# Designing a nanobody against the flagellar protein FlgN

The target is FlgN, a flagellar protein from Clostridia, and the sequence used here may represent a single domain of it.

Target sequence: MQIDNIEEMKILLIEIEEVFTNLDDVKKDIENKICIKEAEQEDYLHELELAKLNGIEIMKVSNALIKTRKERRILKNKLELINTLKGYTDKYITKGIIADTKQAIQNINTLKSNQEAKEYTPRVVKGLKCAKKKKEE

The site is helical and highly charged. One stretch runs from the acidic E15, E18, D25 and D29 to K33, K37 and E40, with N22 and the nonpolar V19, V26 and I36 among them. A second contributes E71, I74, L75 and K78.

The binder is a 114-residue nanobody (VHH).

Starting design: QVQLVESGGGLVQVGGSLRLSCVVSGSISIILGMGWYRQAPGKRREMVADIDSDGTTYYAGSVKGRFTISRDNAKKTSYLQMNNVKPEDTGVYYCRLLNFRYYWGQGTQVTVSS

Predicted complex (target, then binder):
């Protein structure tokens, strides 16, 4: 990522604030996906236990079970990482810091708007053309 | 600033096929997941399919085997291929994007007629 201007820095700040604010929702999303894979796992285990399967059917169910368990492990690893990050944010990133971050983003927007509207009054050099109001993109 | 634009909805016959697309526009650093939810009249919005950044897919039991989700990371697009559609698939289909928060599209109507 290349940071060439303040607008890009503001976008990064917004995304950082969103990480801090939304970790609970990300965690719940991962937990729901784990629940889905655990239900699939149970279905395959019961099929192996209770159904009368031929060898081809056993192979198909076993392969599906293996895939489901591998996918479940990846999700559990992700959850462990999210819980580690949440331990940090719960300790150090308070609601006040989140609110201050949102305010800083708003202050940047306000400052840029004011700068675009601002007329310059010369301090030492007289007769400058910049003393007229200008719009900048 | 981030916008999700769904397309491909409409009328489809029972047993037919339809492909939904969702294009992400705007400034976004990372896409962790993309998915599709649907809402029939008088019912809760329900998950249909989801795909993570590593390509792992998730399906509601009612659509597994009939619907396929995929994504094109270069185009920032997710696709939902709906095959062998049934009347109960009728509803408004919403694209969902996970960055560090959820983004939702405005929805596209899918109507399955007999």
């Amino acid at each position: 990522m290349q940071i060439d201007n303040i607008e890009e820095m503001k976008i990064l700040l917004i995304e950082i604030e969103e990480v801090f604010t939304n970790l609970d929702d990300v965690k719940k999303d991962i937990e729901n996906k784990i629940c889905i894979k655990e239900a699939e796992q149970e279905d395959y285990l019961h099929e192996l236990e209770l159904a009368k399967l031929n060898g081809i059917e056993i192979m198909k169910v076993s392969n599906a079970l293996i895939k489901t368990r591998k996918e479940r492990r990846i999700l559990k690893n992700k959850l462990e990482l999210i819980n580690t990050l949440k331990g940090y944010t719960d300790k150090y990133i308070t609601k006040g810091i989140i609110a201050d971050t949102k305010q800083a983003i708003q202050n940047i927007n306000t400052l840029k708007s004011n700068q675009e509207a601002k007329e310059y009054t010369p301090r030492v050099v007289k007769g400058l053309k910049c003393a007229k109001k200008k719009k900048e993109e | 600033q981030v916008q999700l634009v769904e397309s491909g909805g409409g009328l489809v016959q029972v047993g037919g096929s339809l492909r939904l697309s969702c294009v992400v526009s705007g400034s976004i650093s990372i896409i962790l997941g993309m998915g599709w939810y649907r809402q029939a009249p008088g019912k809760r919005r329900e998950m249909v399919a989801d795909i993570d950044s590593d390509g792992t897919t998730y399906y509601a039991g009612s659509v597994k085997g009939r619907f396929t989700i995929s994504r094109d990371n270069a185009k920032k697009t997710s696709y939902l291929q709906m095959n062998n559609v049934k009347p109960e698939d009728t509803g408004v289909y919403y694209c969902r994007l996970l960055n560090f928060r959820y983004y939702w599209g405005q929805g596209t109507q899918v109507t399955v007629s007999s």

Residues are numbered sequentially along each chain, without an antibody numbering scheme. Initially, the binder's CDR1 meets target E15, CDR2 faces the lysines, and CDR3 lies along the stretch from E18 to D29. Each step mutates the running best and is compared with it. Every structure and every effect on binding described here is computed, not measured.

## Step 1: L98->K

L98, in the binder's CDR3, only grazes target V26 and D29. Replacing it with lysine is predicted to be strongly deleterious.

The variant has no reliable binding pose, so its contacts are unknown. Lysine might seem a natural partner for D29, but the position may need a nonpolar side chain, whether to face V26 or to support the loop.

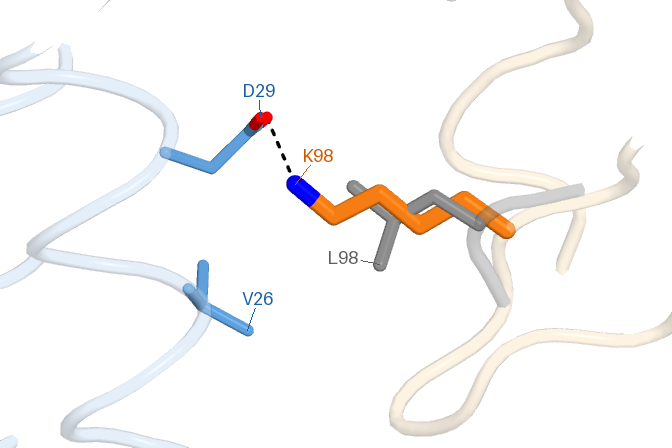
Close-up of L98->K with target V26 and D29, showing the old side chain in gray, the new one in orange and the target residues in blue. Here and below, any dashes link polar atoms that lie close in one sampled model; only those that persist from model to model count as bonds in the text.

## Step 2: S27->I and D54->Y

S27 in CDR1 brushes target I11, while D54 in CDR2 forms a salt bridge with target K78. The double mutant is a far poorer predicted binder.

No trustworthy complex emerges. Tyrosine cannot supply the negative charge that pairs with K78, which is a plausible cost, but the isoleucine could also be responsible.

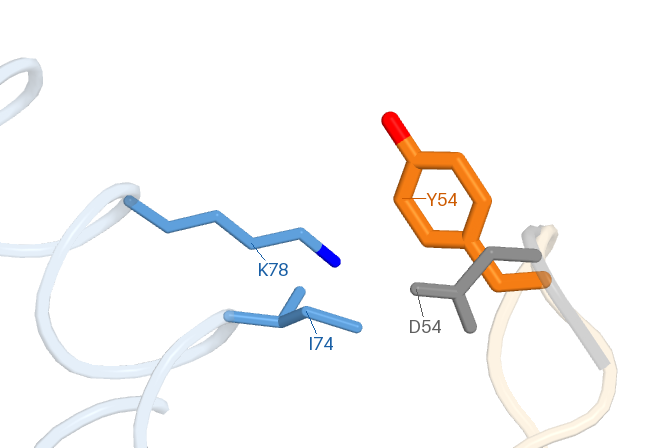
D54->Y beside target I74 and K78.

## Step 3: L98->D

The binder's L98, with its light contact to target V26 and D29, now becomes aspartate. This is predicted to be highly deleterious.

Again the pose is uncertain. Repulsion from D29 is possible, but lysine fared badly too. An explanation that covers both is that this position tolerates charge poorly and benefits from leucine's hydrophobic bulk.

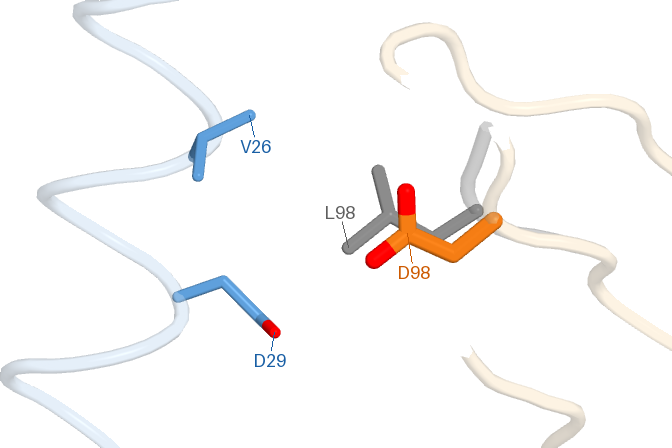
L98->D with target V26 and D29.

## Step 4: I28->W and Y103->F

I28 in CDR1 makes marginal contact with target E15, and Y103 in CDR3 hydrogen-bonds to target E18. Together, the mutations give a much poorer predicted binder.

The nanobody cannot be placed with confidence. Phenylalanine lacks the hydroxyl that can bond to E18, and tryptophan may crowd CDR1. Either could account for the result.

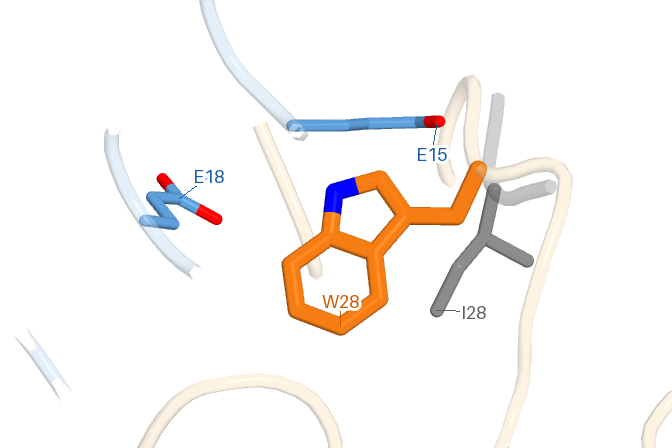
I28->W near target E15 and E18.

## Step 5: S29->T and Y58->D

S29 in CDR1 hydrogen-bonds to target E15 through both backbone and side chain. Y58 in CDR2 rests against target K33, K37 and L75. Changing both is predicted to be strongly deleterious.

There is no dependable pose to inspect. An aspartate near lysines looks attractive, but lysine also has a long hydrocarbon stem that an aromatic ring can cover. Losing that cover may matter, although the effect of threonine cannot be separated from it.

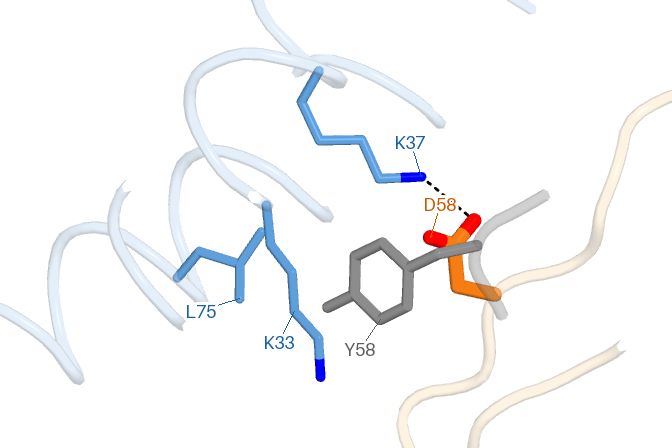
Y58->D among target K33, K37 and L75.

## Step 6: S29->A and Y58->R

The same binder positions change: S29, which bonds to target E15, and Y58, which lies against target K33, K37 and L75. This variant is also a far poorer predicted binder.

Its placement remains unresolved. Alanine removes a hydroxyl, and arginine brings positive charge toward the lysines. Steps 5 and 6 both fit a need for the ring at position 58, but neither tests that alone.

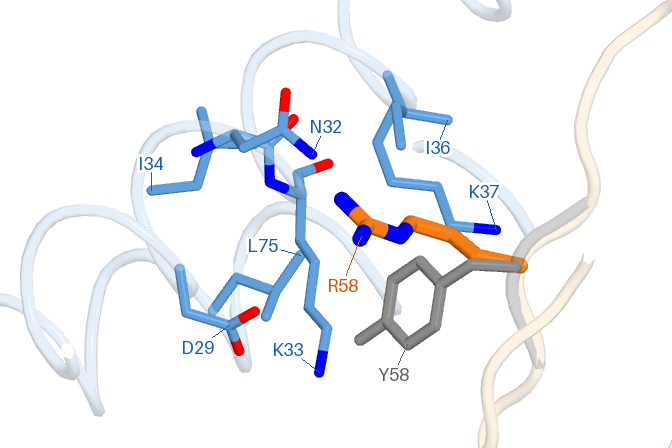
Y58->R, with the variant laid onto the earlier design's pose, amid target D29, N32, K33, I34, I36, K37 and L75.

## Step 7: R96->P

R96, at the base of CDR3, forms a salt bridge with target D29, though it also sits near the like charge of target K33. The prediction for proline is strongly deleterious.

No credible pose is found. Proline removes the positive charge and also restricts the backbone, so the cause could be the lost ion pair, a distorted loop or both.

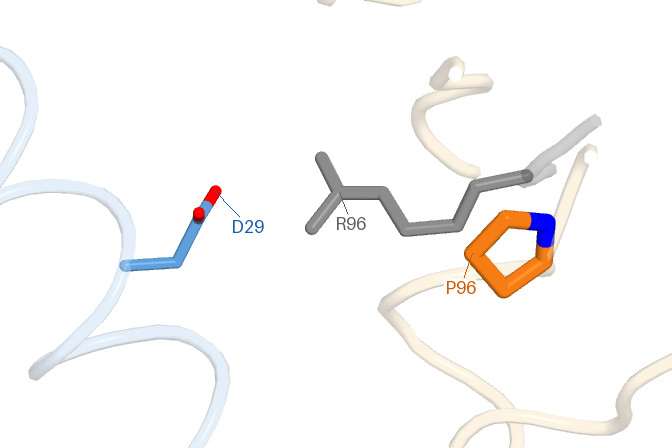
R96->P next to target D29.

## Step 8: I28->H and Y103->H

Histidine replaces both the binder's I28, which skims target E15, and its Y103, which hydrogen-bonds to target E18. The result is a much poorer predicted binder.

The model gives no clear arrangement of the partners. Histidine can form hydrogen bonds, but it has less reach than tyrosine and is more polar than isoleucine. As in step 4, we cannot tell which position is sensitive.

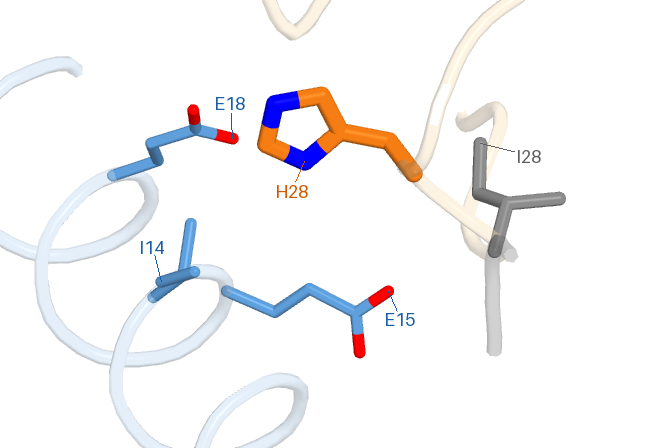
I28->H with target I14, E15 and E18.

## Step 9: F100->L and Y102->H

Both residues belong to CDR3. F100 lies against target E18 and V19, and its backbone bonds to target N22. Y102 contacts target D25 and hydrogen-bonds to the D25 backbone and to D29. The pair of mutations is predicted to be severely deleterious.

The pose is too uncertain to interpret. Shrinking two aromatic residues at once may leave the loop a poor fit to the helix. The starting design is still the running best.

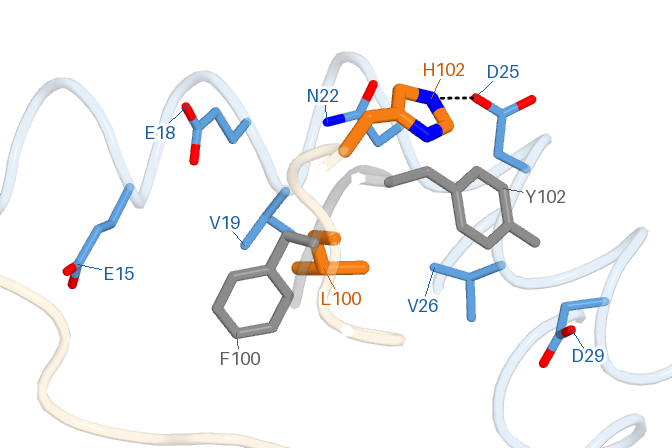
F100->L and Y102->H along target E15, E18, V19, N22, D25, V26 and D29.

## Step 10: T56->I

T56 in CDR2 leans against target E71. Isoleucine here is predicted to be beneficial, and this variant becomes the running best.

I56 keeps the E71 contact and also reaches target I74. Elsewhere, the binder's L32 and F100 gain contact with target V26, while its Y102 loses the bond to the D25 backbone. Isoleucine retains threonine's branched shape but is longer and nonpolar, which probably suits the hydrophobic I74.

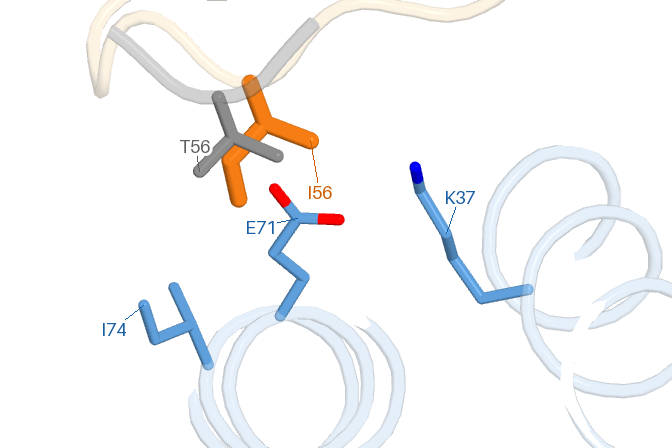
T56->I with target K37, E71 and I74.

## Step 11: S53->W and F100->Q

S53 in CDR2 has only a glancing contact with target K78. The binder's F100 now sits against target V19 and V26. Relative to the running best, this variant is a far poorer predicted binder.

It yields no convincing complex. Glutamine removes a ring from beside the valines, and tryptophan adds considerable bulk to CDR2. The two effects cannot be disentangled.

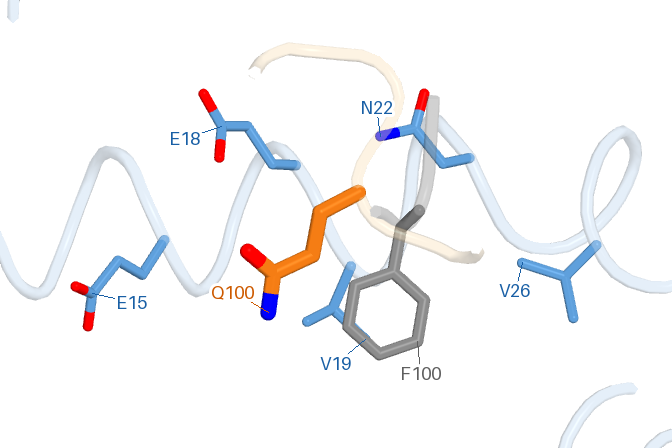
F100->Q facing target E15, E18, V19, N22 and V26.

## Step 12: F100->H

The binder's F100, in contact with target V19 and V26, is changed alone to histidine. The mutation is predicted to be roughly neutral and is not carried forward.

H100 lies against target E18 and hydrogen-bonds to it, and framework K64 gains contact with target E40. The binder loses the S29 hydrogen bond to target E15, along with the contacts of L32 with target V26 and of Y58 with target I36. Polar gains appear to offset the losses, so position 100 does not strictly require a hydrophobic ring.

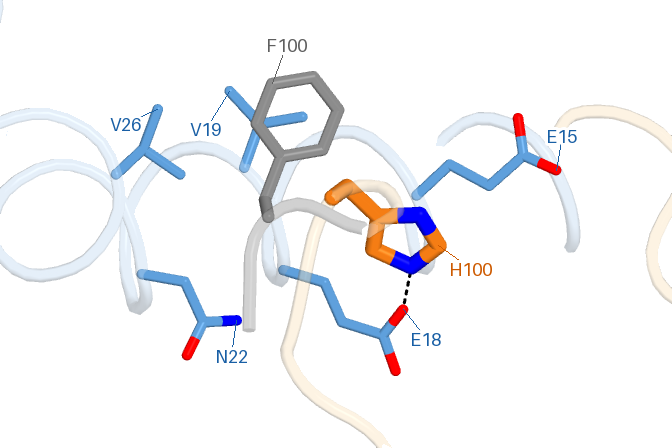
F100->H with target E15, E18, V19, N22 and V26.

## Step 13: N99->W and Y102->F

In CDR3, N99 is just within reach of target E18, and Y102 hydrogen-bonds to target D29. This combination is predicted to be strongly deleterious.

W99 settles against target V26 and makes a backbone bond to N22, while F102 has no stable contact. The binder's R96 loses its salt bridge with target D29, and its L32 and Y58 lose target V26 and I36. The bulky tryptophan may rearrange the loop, though this pair does not isolate it.

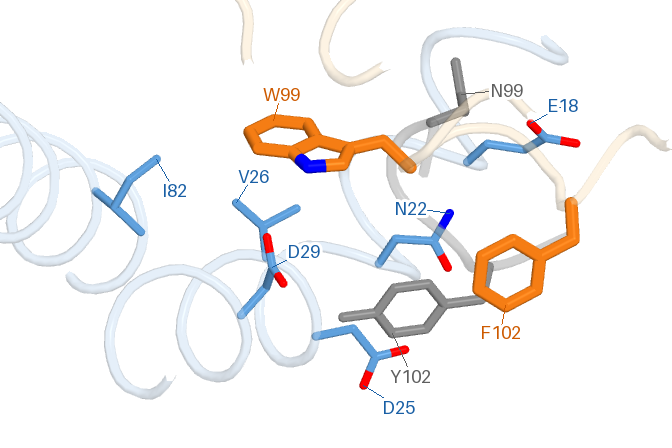
N99->W and Y102->F with target E18, N22, D25, V26, D29 and I82.

## Step 14: S29->K and Y102->H

The binder's S29 hydrogen-bonds to target E15, and its Y102 to target D29. Mutating both produces a poorer predicted binder.

K29 keeps the backbone bond and lies along target I11, L12 and E15, but H102 makes no lasting contact. The binder's I30, D54 and I56 gain contacts with target E15, I74 and L75, respectively. Meanwhile its L32 leaves target V26, and its D50 loses both a salt bridge with target K33 and an unfavorable closeness to target D29. The new contacts apparently do not repay the losses near the middle of the site.

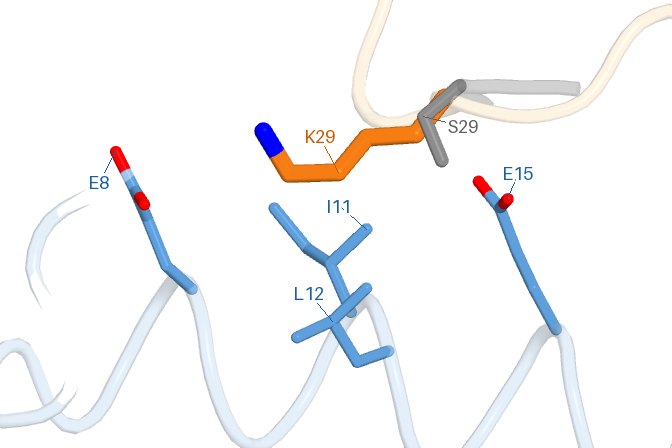
S29->K beside target E8, I11, L12 and E15.

## Step 15: Y102->R

Arginine replaces the binder's Y102, a hydrogen-bond partner of target D29. The predicted effect is deleterious, and large.

R102 forms a salt bridge with target E18 instead of D29. As in step 13, the binder's R96 loses target D29, and the L32 and Y58 contacts with target V26 and I36 disappear. On such an acidic helix, a new positive charge may find a different partner and pull the interface out of register.

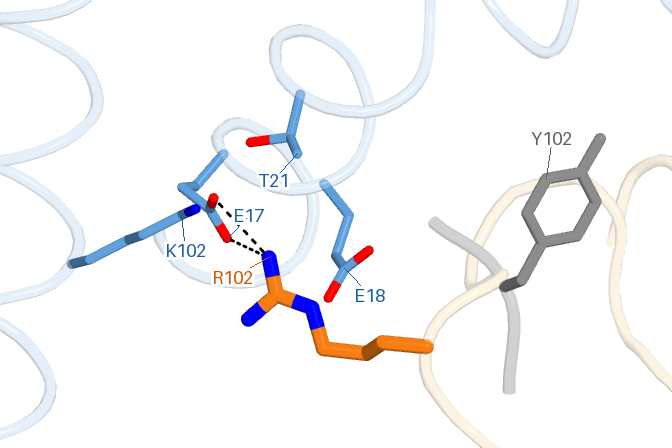
Y102->R with target E17, E18, T21 and K102, the old binder being laid onto the new pose.

## Step 16: S53->L and N99->R

S53 in CDR2 and N99 in CDR3 only brush the target, at K78 and E18 respectively. The double mutant is a better predicted binder and takes over as the running best, keeping I56.

R99 forms a salt bridge with target E15, which the binder's F100 now also touches. L53 makes no persistent contact. The binder's S29 loses its hydrogen bond to E15, and its L32 and Y58 lose target V26 and I36. The new ion pair is the likeliest source of the gain, but an indirect contribution from leucine cannot be excluded.

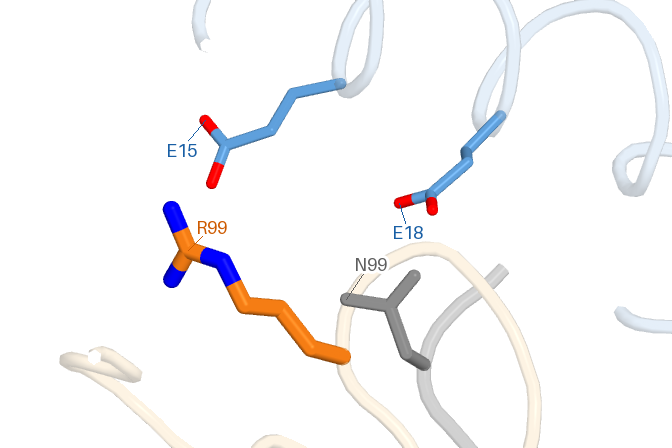
N99->R with target E15 and E18.

## Step 17: R101->N

R101 in CDR3 lies against target E18. Shortening it to asparagine is predicted to be deleterious, so arginine stays.

N101 makes only faint contact with target E18 and N22, and the binder's Y102 no longer rests against target D29. Arginine's length and positive charge probably both suit this acidic surface, and may help position its neighbor.

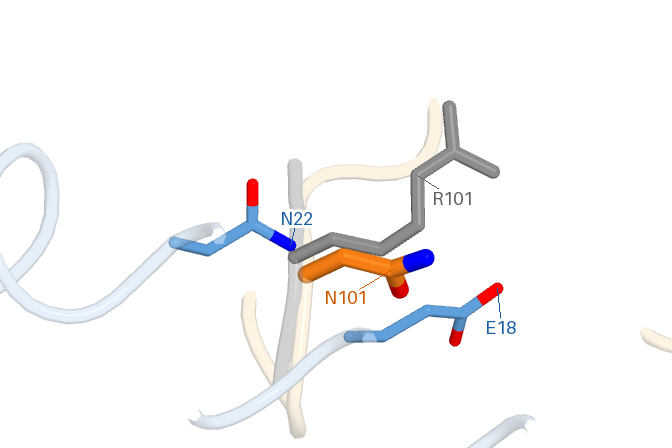
R101->N near target E18 and N22.

## Step 18: S29->G and Y102->F

In the running best, the binder's S29 has no regular contact with the target. Its Y102 lies against target D25 and D29 and hydrogen-bonds to D29. These mutations are predicted to be beneficial, and both are kept.

G29 likewise stays clear of the target. F102 keeps the ring contacts with D25 and D29 without the hydrogen bond, and framework M47 gains contact with target I36. The hydroxyl thus seems dispensable here, although neither mutation can be credited alone. Y102->F also appeared in step 13, with a different partner and the opposite outcome, so context matters.

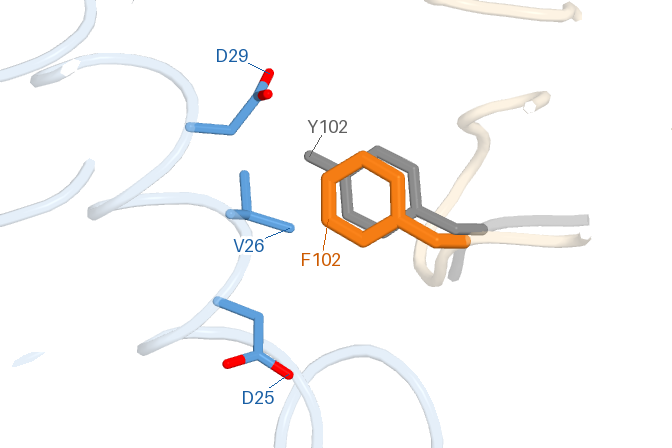
Y102->F with target D25, V26 and D29.

## The resulting design

The best design overall carries S29->G, S53->L, T56->I, N99->R and Y102->F. It is a far better predicted binder than the starting design, and its interface is modelled with confidence.

Final sequence: QVQLVESGGGLVQVGGSLRLSCVVSGSIGIILGMGWYRQAPGKRREMVADIDLDGITYYAGSVKGRFTISRDNAKKTSYLQMNNVKPEDTGVYYCRLLRFRFYWGQGTQVTVSS

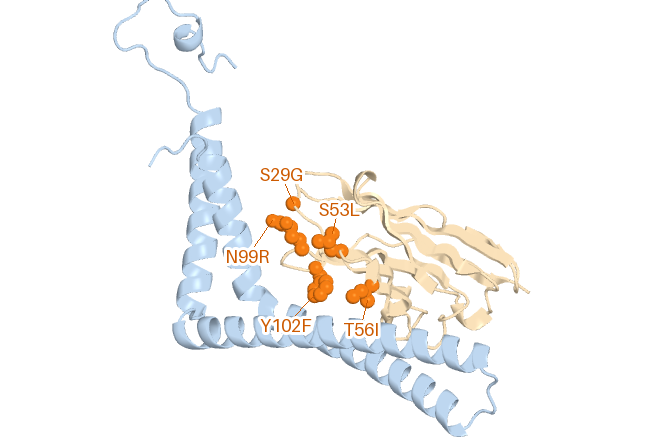
The whole final complex, with the target in pale blue, the binder in pale orange and the side chains that differ from the start as orange spheres.

## What this target wants from a binder

The predictions favor a CDR3 that presents positive charges and rings to the acidic stretch. The binder's R96 pairs with target D29, its R99 pairs with target E15, and its long R101 lies across target E18 and N22. Its F100 covers target E15, E18 and V19, and histidine did about as well there in an earlier design. Position 102 appears to suit phenylalanine or tyrosine against target D25 and D29.

Across the rest of the site, the predictions favor complementary charges mixed with nonpolar contact. The binder's D50, D52 and K64 pair with target K33, K78 and E40, respectively, and the backbone of its T57 bonds to target K37. Its Y58 covers target K33, K37 and L75, and its M47 meets target I36. A nonpolar isoleucine at binder position 56, reaching target I74, is the one improvement isolated by a single mutation.

The binder changes to avoid, on these predictions, are charge at 98, proline at 96, a short side chain such as asparagine at 101, and arginine at 102. Replacing Y58 or Y103, or adding tryptophan to the loops, also looks risky, though those changes were only tested in pairs. Above all, an added charge seems to help only when it reaches a partner while leaving central contacts, such as binder R96 with target D29, in place.